Reshaping a nanobody against an E. coli triphosphohydrolase

The target was this sequence from Escherichia coli deoxyguanosinetriphosphate triphosphohydrolase: MFSHPDVEQLELQGYRVISGLLEIYRPLLSLSLSDFTELVEKERVKRFPIESRLFHKLSTRHRLAYVEAVSKLPSDSPEFPLWEYYYRCRLLQDYISGMTDLYAWDEYRRLMAVEQ

The starting binder was a nanobody: QVQLQESGGGLVQAGGSLRLSCAASGRLPRDAVMGWFRQAPGKEREFVAAVIWSFGFTYNADSVKGRFTISRDNAKNTVSLQMNSLKPEDTAVYYCAARFPEGYGDEESSYWGQGTQVTVSS

Folding the sequences together gives this model.
Amino acid sequence: MFSHPDVEQLELQGYRVISGLLEIYRPLLSLSLSDFTELVEKERVKRFPIESRLFHKLSTRHRLAYVEAVSKLPSDSPEFPLWEYYYRCRLLQDYISGMTDLYAWDEYRRLMAVEQ
Amino acid sequence: QVQLQESGGGLVQAGGSLRLSCAASGRLPRDAVMGWFRQAPGKEREFVAAVIWSFGFTYNADSVKGRFTISRDNAKNTVSLQMNSLKPEDTAVYYCAARFPEGYGDEESSYWGQGTQVTVSS
């Protein structure tokens, strides 16, 4: 697909893996504010079995960082849903970007192989 | 510094459709979150929808879910809101908004457009 040498090709391939992982985790981004808040509080919600499994794949460190960031937001602000969504996206991006390149490749391949 | 300009508002009959556009002047970071808010006369501004700039992942308020679709066009540097099955209660000034990533845990920035009027007649 790419004709460019070494570095640019590696950067494009890395973008593809990160984008693919973000797409797999998309169900967490599609939950309403109230439903995602319930999932964060309970850690498992029977109504959202796929989202619960994905949420558990996130490390405890990243989940706690999200909780701390959101707890500082003024909850009665009309801007609260936009700020929460920003931190929800950061939760996923920080988790995925914290993976090593080899770990990210292995996780991506494993998840895509299940979908065959 | 980013400036946001809405367009596409107007008068439409109930059950009709309207498409709003928000043009951003300036560079949008990859993980920017863009969104739409609305404010009806005498009411507080409320959230409508959000999209992640680079990936197009979206989130809608329950009141508009299934009727409104937010999208972005990286080439035109725009965010759009397709509004279908409009109701008189959708009448409001619609604002484009953006939140950009800055230092983690530091001061945060939000940017707002000037708004565009949408009026839905019965």

The site was mostly helical. Target Leu22, Arg26 and Leu29 lay against the nanobody's CDR2 loop, while a stretch from Glu79 to Gln93, rich in aromatic residues, faced the CDR loops and framework. Numbering runs sequentially along each chain, without an antibody scheme. Nothing here was made or assayed; all structures and outcomes were computed.

1. Carrying V33A/F57W, the binder was predicted to bind worse than the starting design. Its Val33 had rested on target Leu82 and Tyr86, and its Phe57 on Leu22, Glu23, Arg26 and Leu29. Alanine may have left a hydrophobic gap, but the variant had no reliable pose to examine.

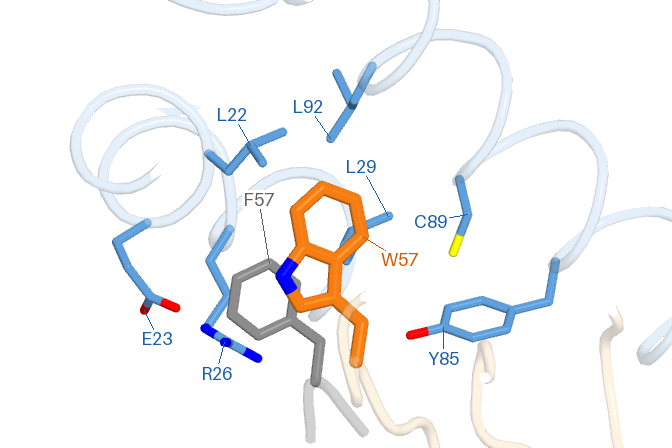
F57W near target Leu22, Arg26 and Leu29, with the old side chain gray, the new one orange and target residues blue. These views use one predicted model apiece and draw its polar contacts as dashes; some don't hold up in repeat predictions, and the text doesn't count them.

2. I52F/F55R/F57W likely made a far tighter binder, and this became the working design. Trp57 kept target Leu22, Arg26 and Leu29, reached Cys89 and Leu92, and hydrogen-bonded to Tyr85 through its backbone. Phe52 traded Tyr85 for Gln93 while keeping Cys89, and Arg55 added a hydrogen bond to Gln93. The binder's Asp31 also engaged Arg90 and Gln93. Larger rings plausibly filled the surface better, though no swap was isolated.

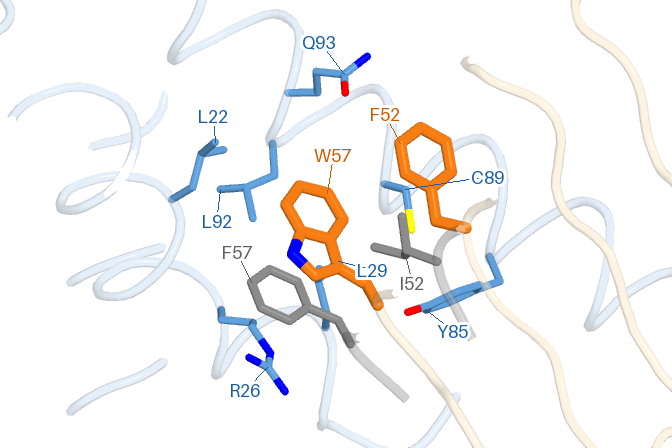
F57W and I52F among target Leu22, Leu29, Cys89, Leu92 and Gln93.

3. V33G/G35R/Y59N gave a severely compromised predicted affinity, with no trustworthy pose. Glycine removed the valine that had touched target Leu82, Tyr85 and Tyr86, while arginine put bulk and charge near Leu82. Asparagine replaced a tyrosine that had lain against Ser32 and Tyr85 and hydrogen-bonded to the Leu33 backbone. Any of these could have hurt.

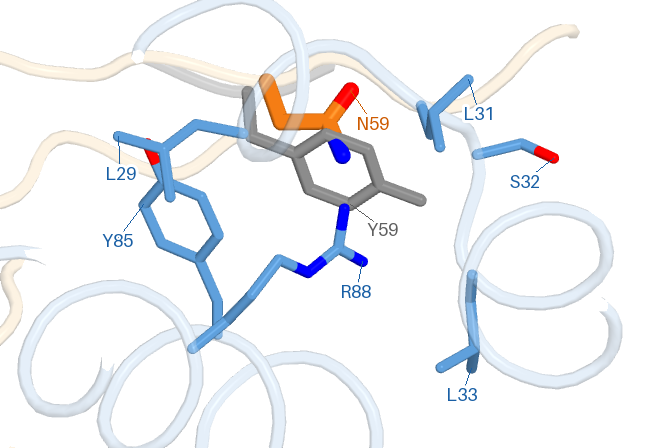
Y59N laid onto the earlier pose, near target Ser32, Leu33 and Tyr85.

4. Following R55G/R99D, the binder was expected to hold the target much less tightly. The model could not place it with confidence. Binder Arg55 had contacted target Leu22 and Gln93, and Arg99 had lain across Leu82, Trp83 and Tyr86 while hydrogen-bonding to Tyr87. A short, acidic side chain may have suited that greasy patch poorly.

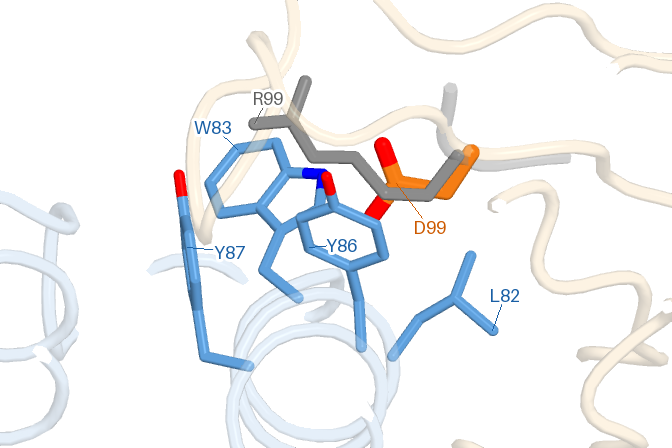
R99D laid onto the earlier pose, near target Leu82, Trp83, Tyr86 and Tyr87.

5. For D31E/F52S/E102P, the predicted change in binding was a decrease. Glu31 kept the charge but lost the salt bridge to target Arg90, and Ser52 only grazed Tyr85 and Cys89. Pro102 touched Tyr86 but could not replace glutamate's hydrogen bonds to Tyr86 and Tyr87. Side-chain reach apparently mattered alongside charge.

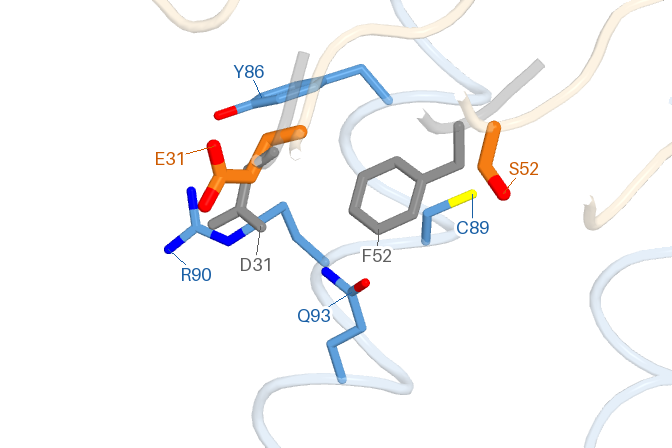
D31E and F52S beside target Tyr86, Cys89, Arg90 and Gln93.

6. The R55E/A97F variant bound much worse in the model. No dependable pose emerged. Glutamate reversed the charge of a binder residue that had hydrogen-bonded to target Gln93, and phenylalanine may have crowded a spot where alanine just brushed Leu82.

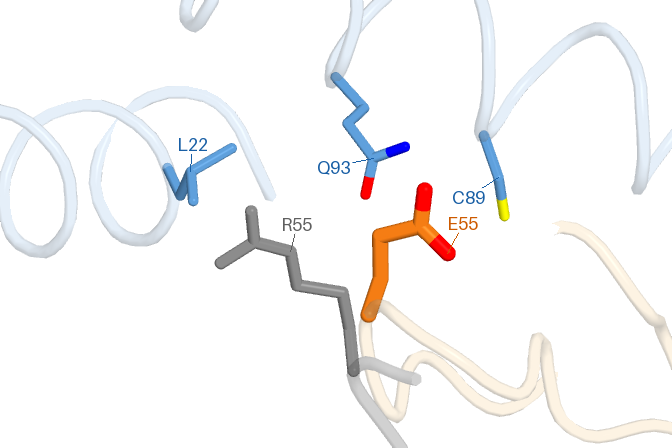
R55E laid onto the earlier pose, near target Leu22, Cys89 and Gln93.

7. With Y59R/E102M, predicted binding was badly impaired. Arg59 still touched target Tyr85, but lost the hydrogen bond to the Leu33 backbone and sat close to Arg88, whose positive charge probably repelled it. Met102 found no lasting contact where glutamate had bonded to Tyr86 and Tyr87.

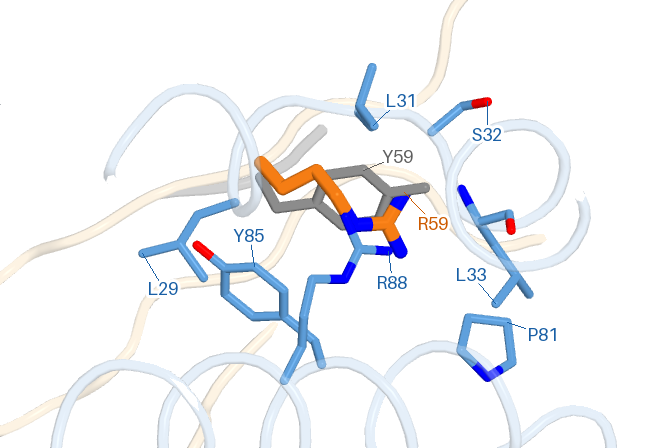
Y59R near target Leu33, Tyr85 and Arg88.

8. A50G/A97D/S110G likely left the binder neither tighter nor looser, so the working design stayed. Gly50 loosened the contact with target Tyr85, Gly110 gave up a hydrogen bond to Trp83, and Asp97 skimmed Leu82 as alanine had. New packing of binder Phe52 against Tyr86 and Arg90 may have offset the losses.

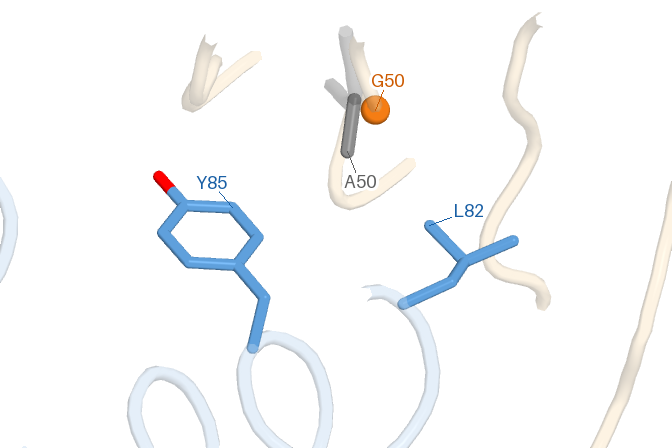
A50G beside target Leu82 and Tyr85.

9. Introducing D31F/W57I/Y59H sharply reduced the computed affinity. Phe31 could not form the salt bridge to target Arg90. Ile57 kept Arg26 and Leu29 but lost Leu22, Cys89 and Leu92, suggesting that this surface favored a broad ring. His59 stayed on Ser32 and Tyr85, with its hydrogen bond moved from the Leu33 backbone to that of Leu31.

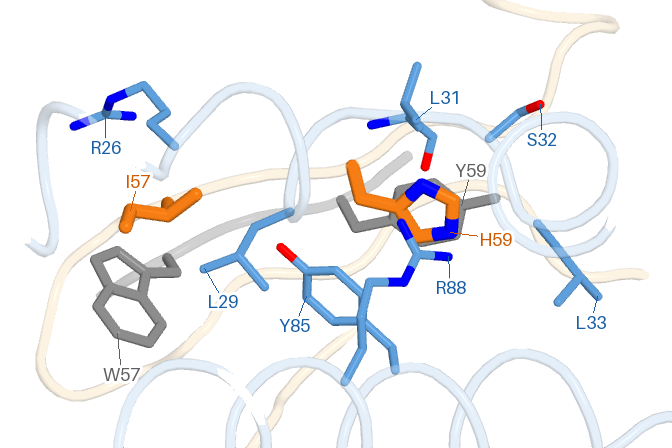
W57I and Y59H near target Arg26, Leu29, Leu31, Ser32 and Tyr85.

10. After D31T/Y59W/S110N, the binder was predicted to grip far less tightly. Thr31 touched target Arg90 without a salt bridge. Trp59 lay against Leu33, Pro81 and Tyr85 but lacked tyrosine's hydrogen bond, while Asn110 preserved the bond to Trp83. The extra bulk seemingly could not make up for lost polar contacts.

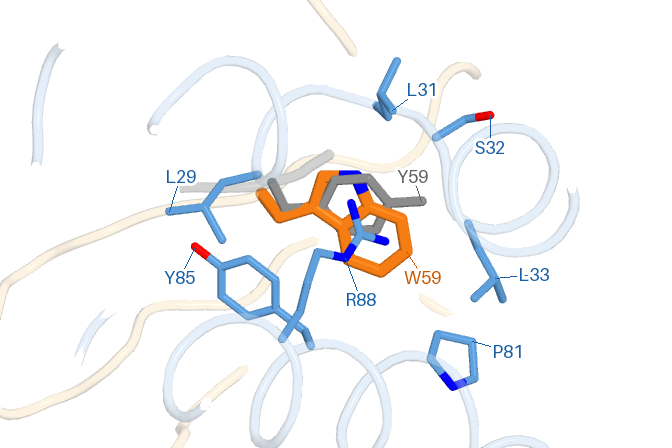
Y59W near target Leu33, Pro81 and Tyr85.

11. For D31S/A97I, the calculation pointed to weaker binding. Ile97 gained packing on target Glu79 and Leu82, but Ser31 left Arg90 and Gln93 for Tyr86. Binder Arg99 and Glu102 also lost their hydrogen bonds to Tyr87. Those losses presumably outweighed the new contacts.

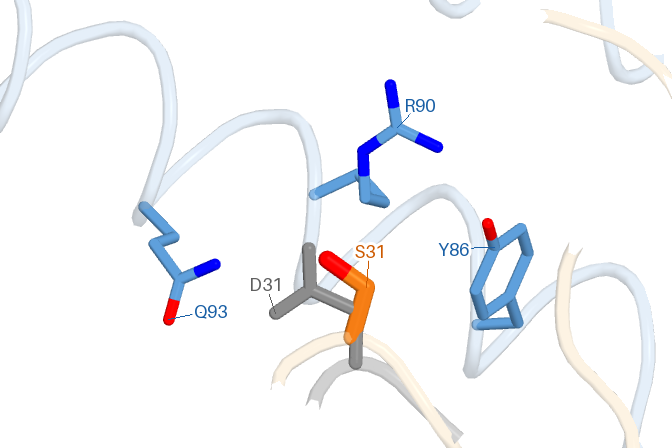
D31S near target Tyr86, Arg90 and Gln93.

12. The G35I/Y59W/P101L variant was modelled as a much poorer binder. All three swaps added bulk, next to target Leu82, Tyr85 and Tyr86 respectively, and the tyrosine hydroxyl was gone again. Crowding was possible, but without a credible pose the cause stayed unclear.

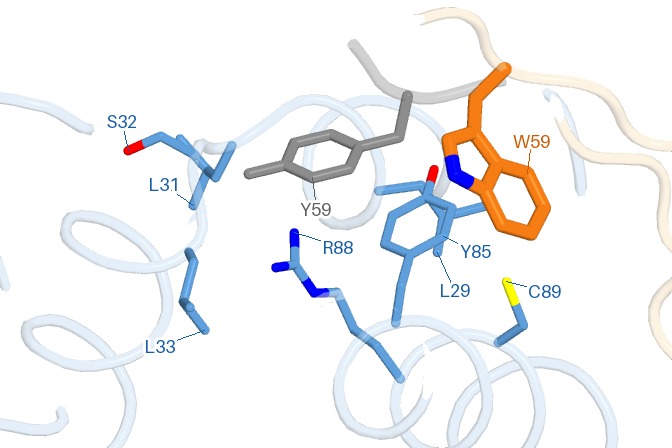
Y59W near target Ser32, Leu33, Tyr85 and Arg88.

13. Carrying R99P/F100M, the binder was about unchanged in predicted binding, and the working design stood. Pro99 kept target Leu82 and Trp83 while giving up Tyr86 and Tyr87; Met100, like phenylalanine, made only a glancing contact. Arginine thus looked dispensable at 99 so long as the hydrophobic patch stayed covered.

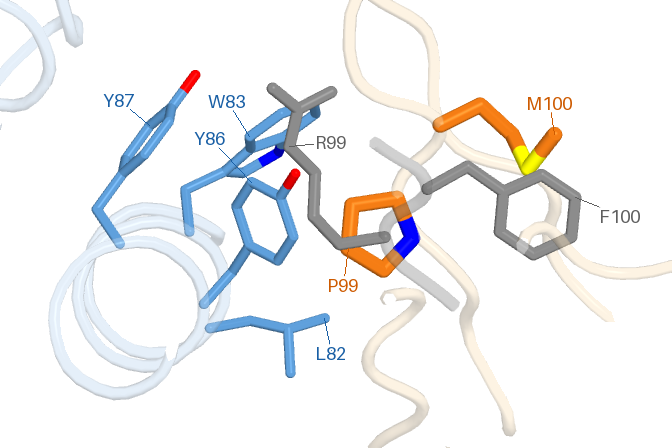
R99P and F100M beside target Leu82, Trp83, Tyr86 and Tyr87.

14. R55I/P101F likely made a far looser binder. Ile55 touched target Leu22 and Gln93 but offered no hydrogen bond, while Phe101 added Tyr87 to proline's contact with Tyr86. Binder Asp31 shifted toward Tyr86, losing its packing on Arg90 and its bond to Gln93. Weakened bonding around Gln93 may have contributed, though it hardly explained so large a drop.

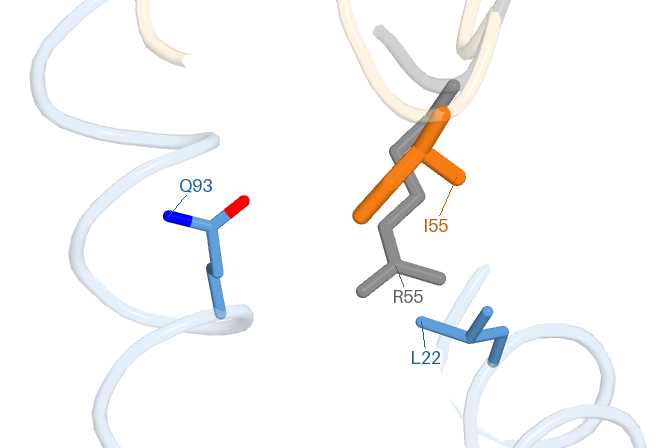
R55I beside target Leu22 and Gln93.

15. P101E/E108R improved the predicted affinity and became the working design. Where proline had only touched target Tyr86, Glu101 packed against Tyr86 and Tyr87, hydrogen-bonding to the first through its backbone and also to the second. Glu108 had lacked a steady partner, whereas Arg108 lay along Leu73 and Trp83 and hydrogen-bonded to Tyr87 and the Ala69 backbone. Binder Arg99 traded Tyr86 and Tyr87 for a salt bridge to Glu79. Long side chains with polar tips apparently suited this aromatic edge.

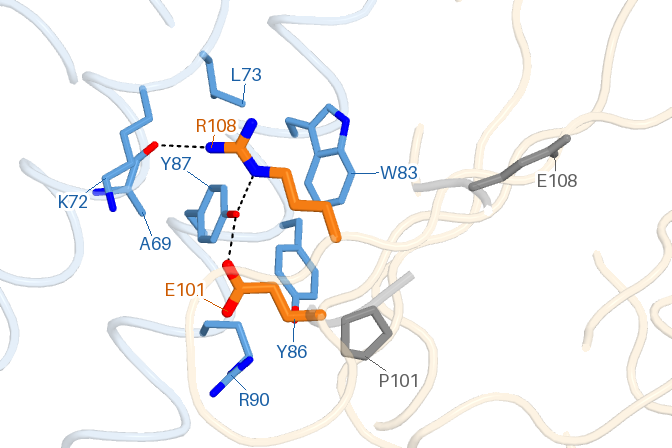
P101E and E108R among target Ala69, Leu73, Trp83, Tyr86 and Tyr87.

16. Following F100D/R108Y, the binder was expected to bind less tightly than the new working design. Tyr108 kept only target Trp83, losing Leu73 and both hydrogen bonds, and Asp100 lost phenylalanine's faint contacts. The ring probably could not match arginine's reach and bonding.

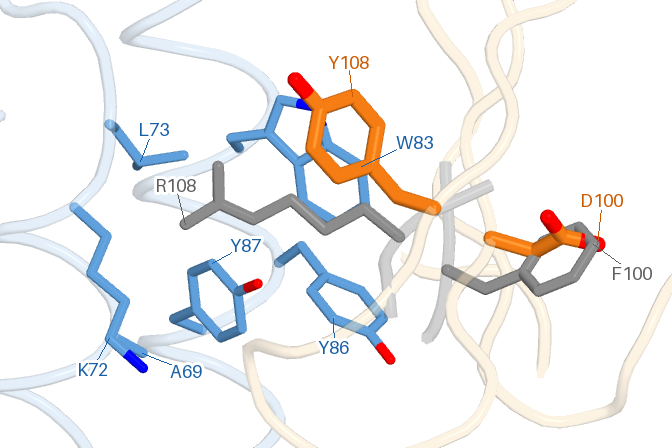
R108Y and F100D near target Ala69, Leu73, Trp83 and Tyr87.

17. For G35R/D106S, the forecast was a large fall in binding, without a convincing pose. Binder Asp106 had made no stable target contact, so suspicion fell on Arg35, which may not have fitted beside target Leu82. An effect of Ser106 on loop shape remained possible.

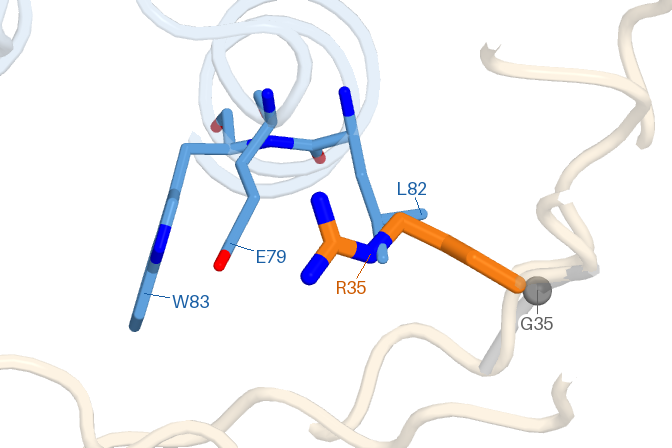
G35R laid onto the earlier pose, near target Glu79, Leu82 and Trp83.

The best design was variant 15, carrying I52F/F55R/F57W/P101E/E108R. It was predicted to bind far better than the start, with a confidently modelled interface: QVQLQESGGGLVQAGGSLRLSCAASGRLPRDAVMGWFRQAPGKEREFVAAVFWSRGWTYNADSVKGRFTISRDNAKNTVSLQMNSLKPEDTAVYYCAARFEEGYGDERSSYWGQGTQVTVSS

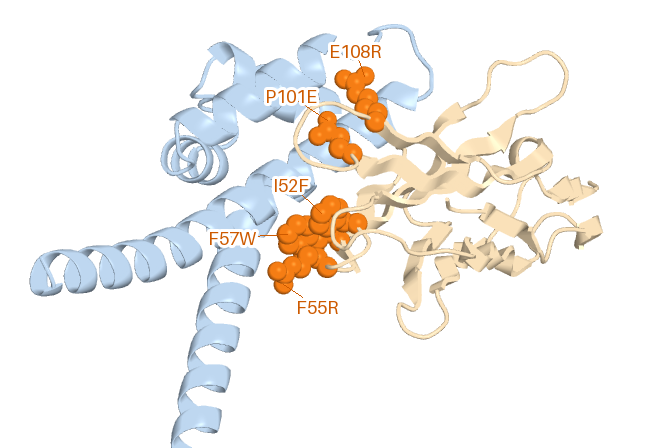
The final complex, with the target pale blue, the binder pale orange and changed side chains as orange spheres.

For this target, the predictions favored a hydrophobic center with polar contacts around it. In CDR2, that meant Trp57 across target Leu22, Arg26, Leu29 and Cys89, Phe52 against Cys89, Arg90 and Gln93, and Tyr59 on Tyr85 with its bond to the Leu33 backbone. Binder Val33, Phe37, Phe47 and Arg99 covered target Leu82, and Asp31 paired with Arg90. In CDR3, the long, polar Glu101 and Arg108 converged on target Tyr87.

The predictions disfavored variants that put bulk at binder position 35, shrank 33, 52 or 57, or replaced Asp31 or Tyr59, with a positive charge near target Arg88 a particular concern. Replacing Arg55 also accompanied losses, although it made no clear contact in the final model. Positions 50, 97, 99, 100 and 110 tolerated some changes. Because every variant combined swaps, each preference remained an inference.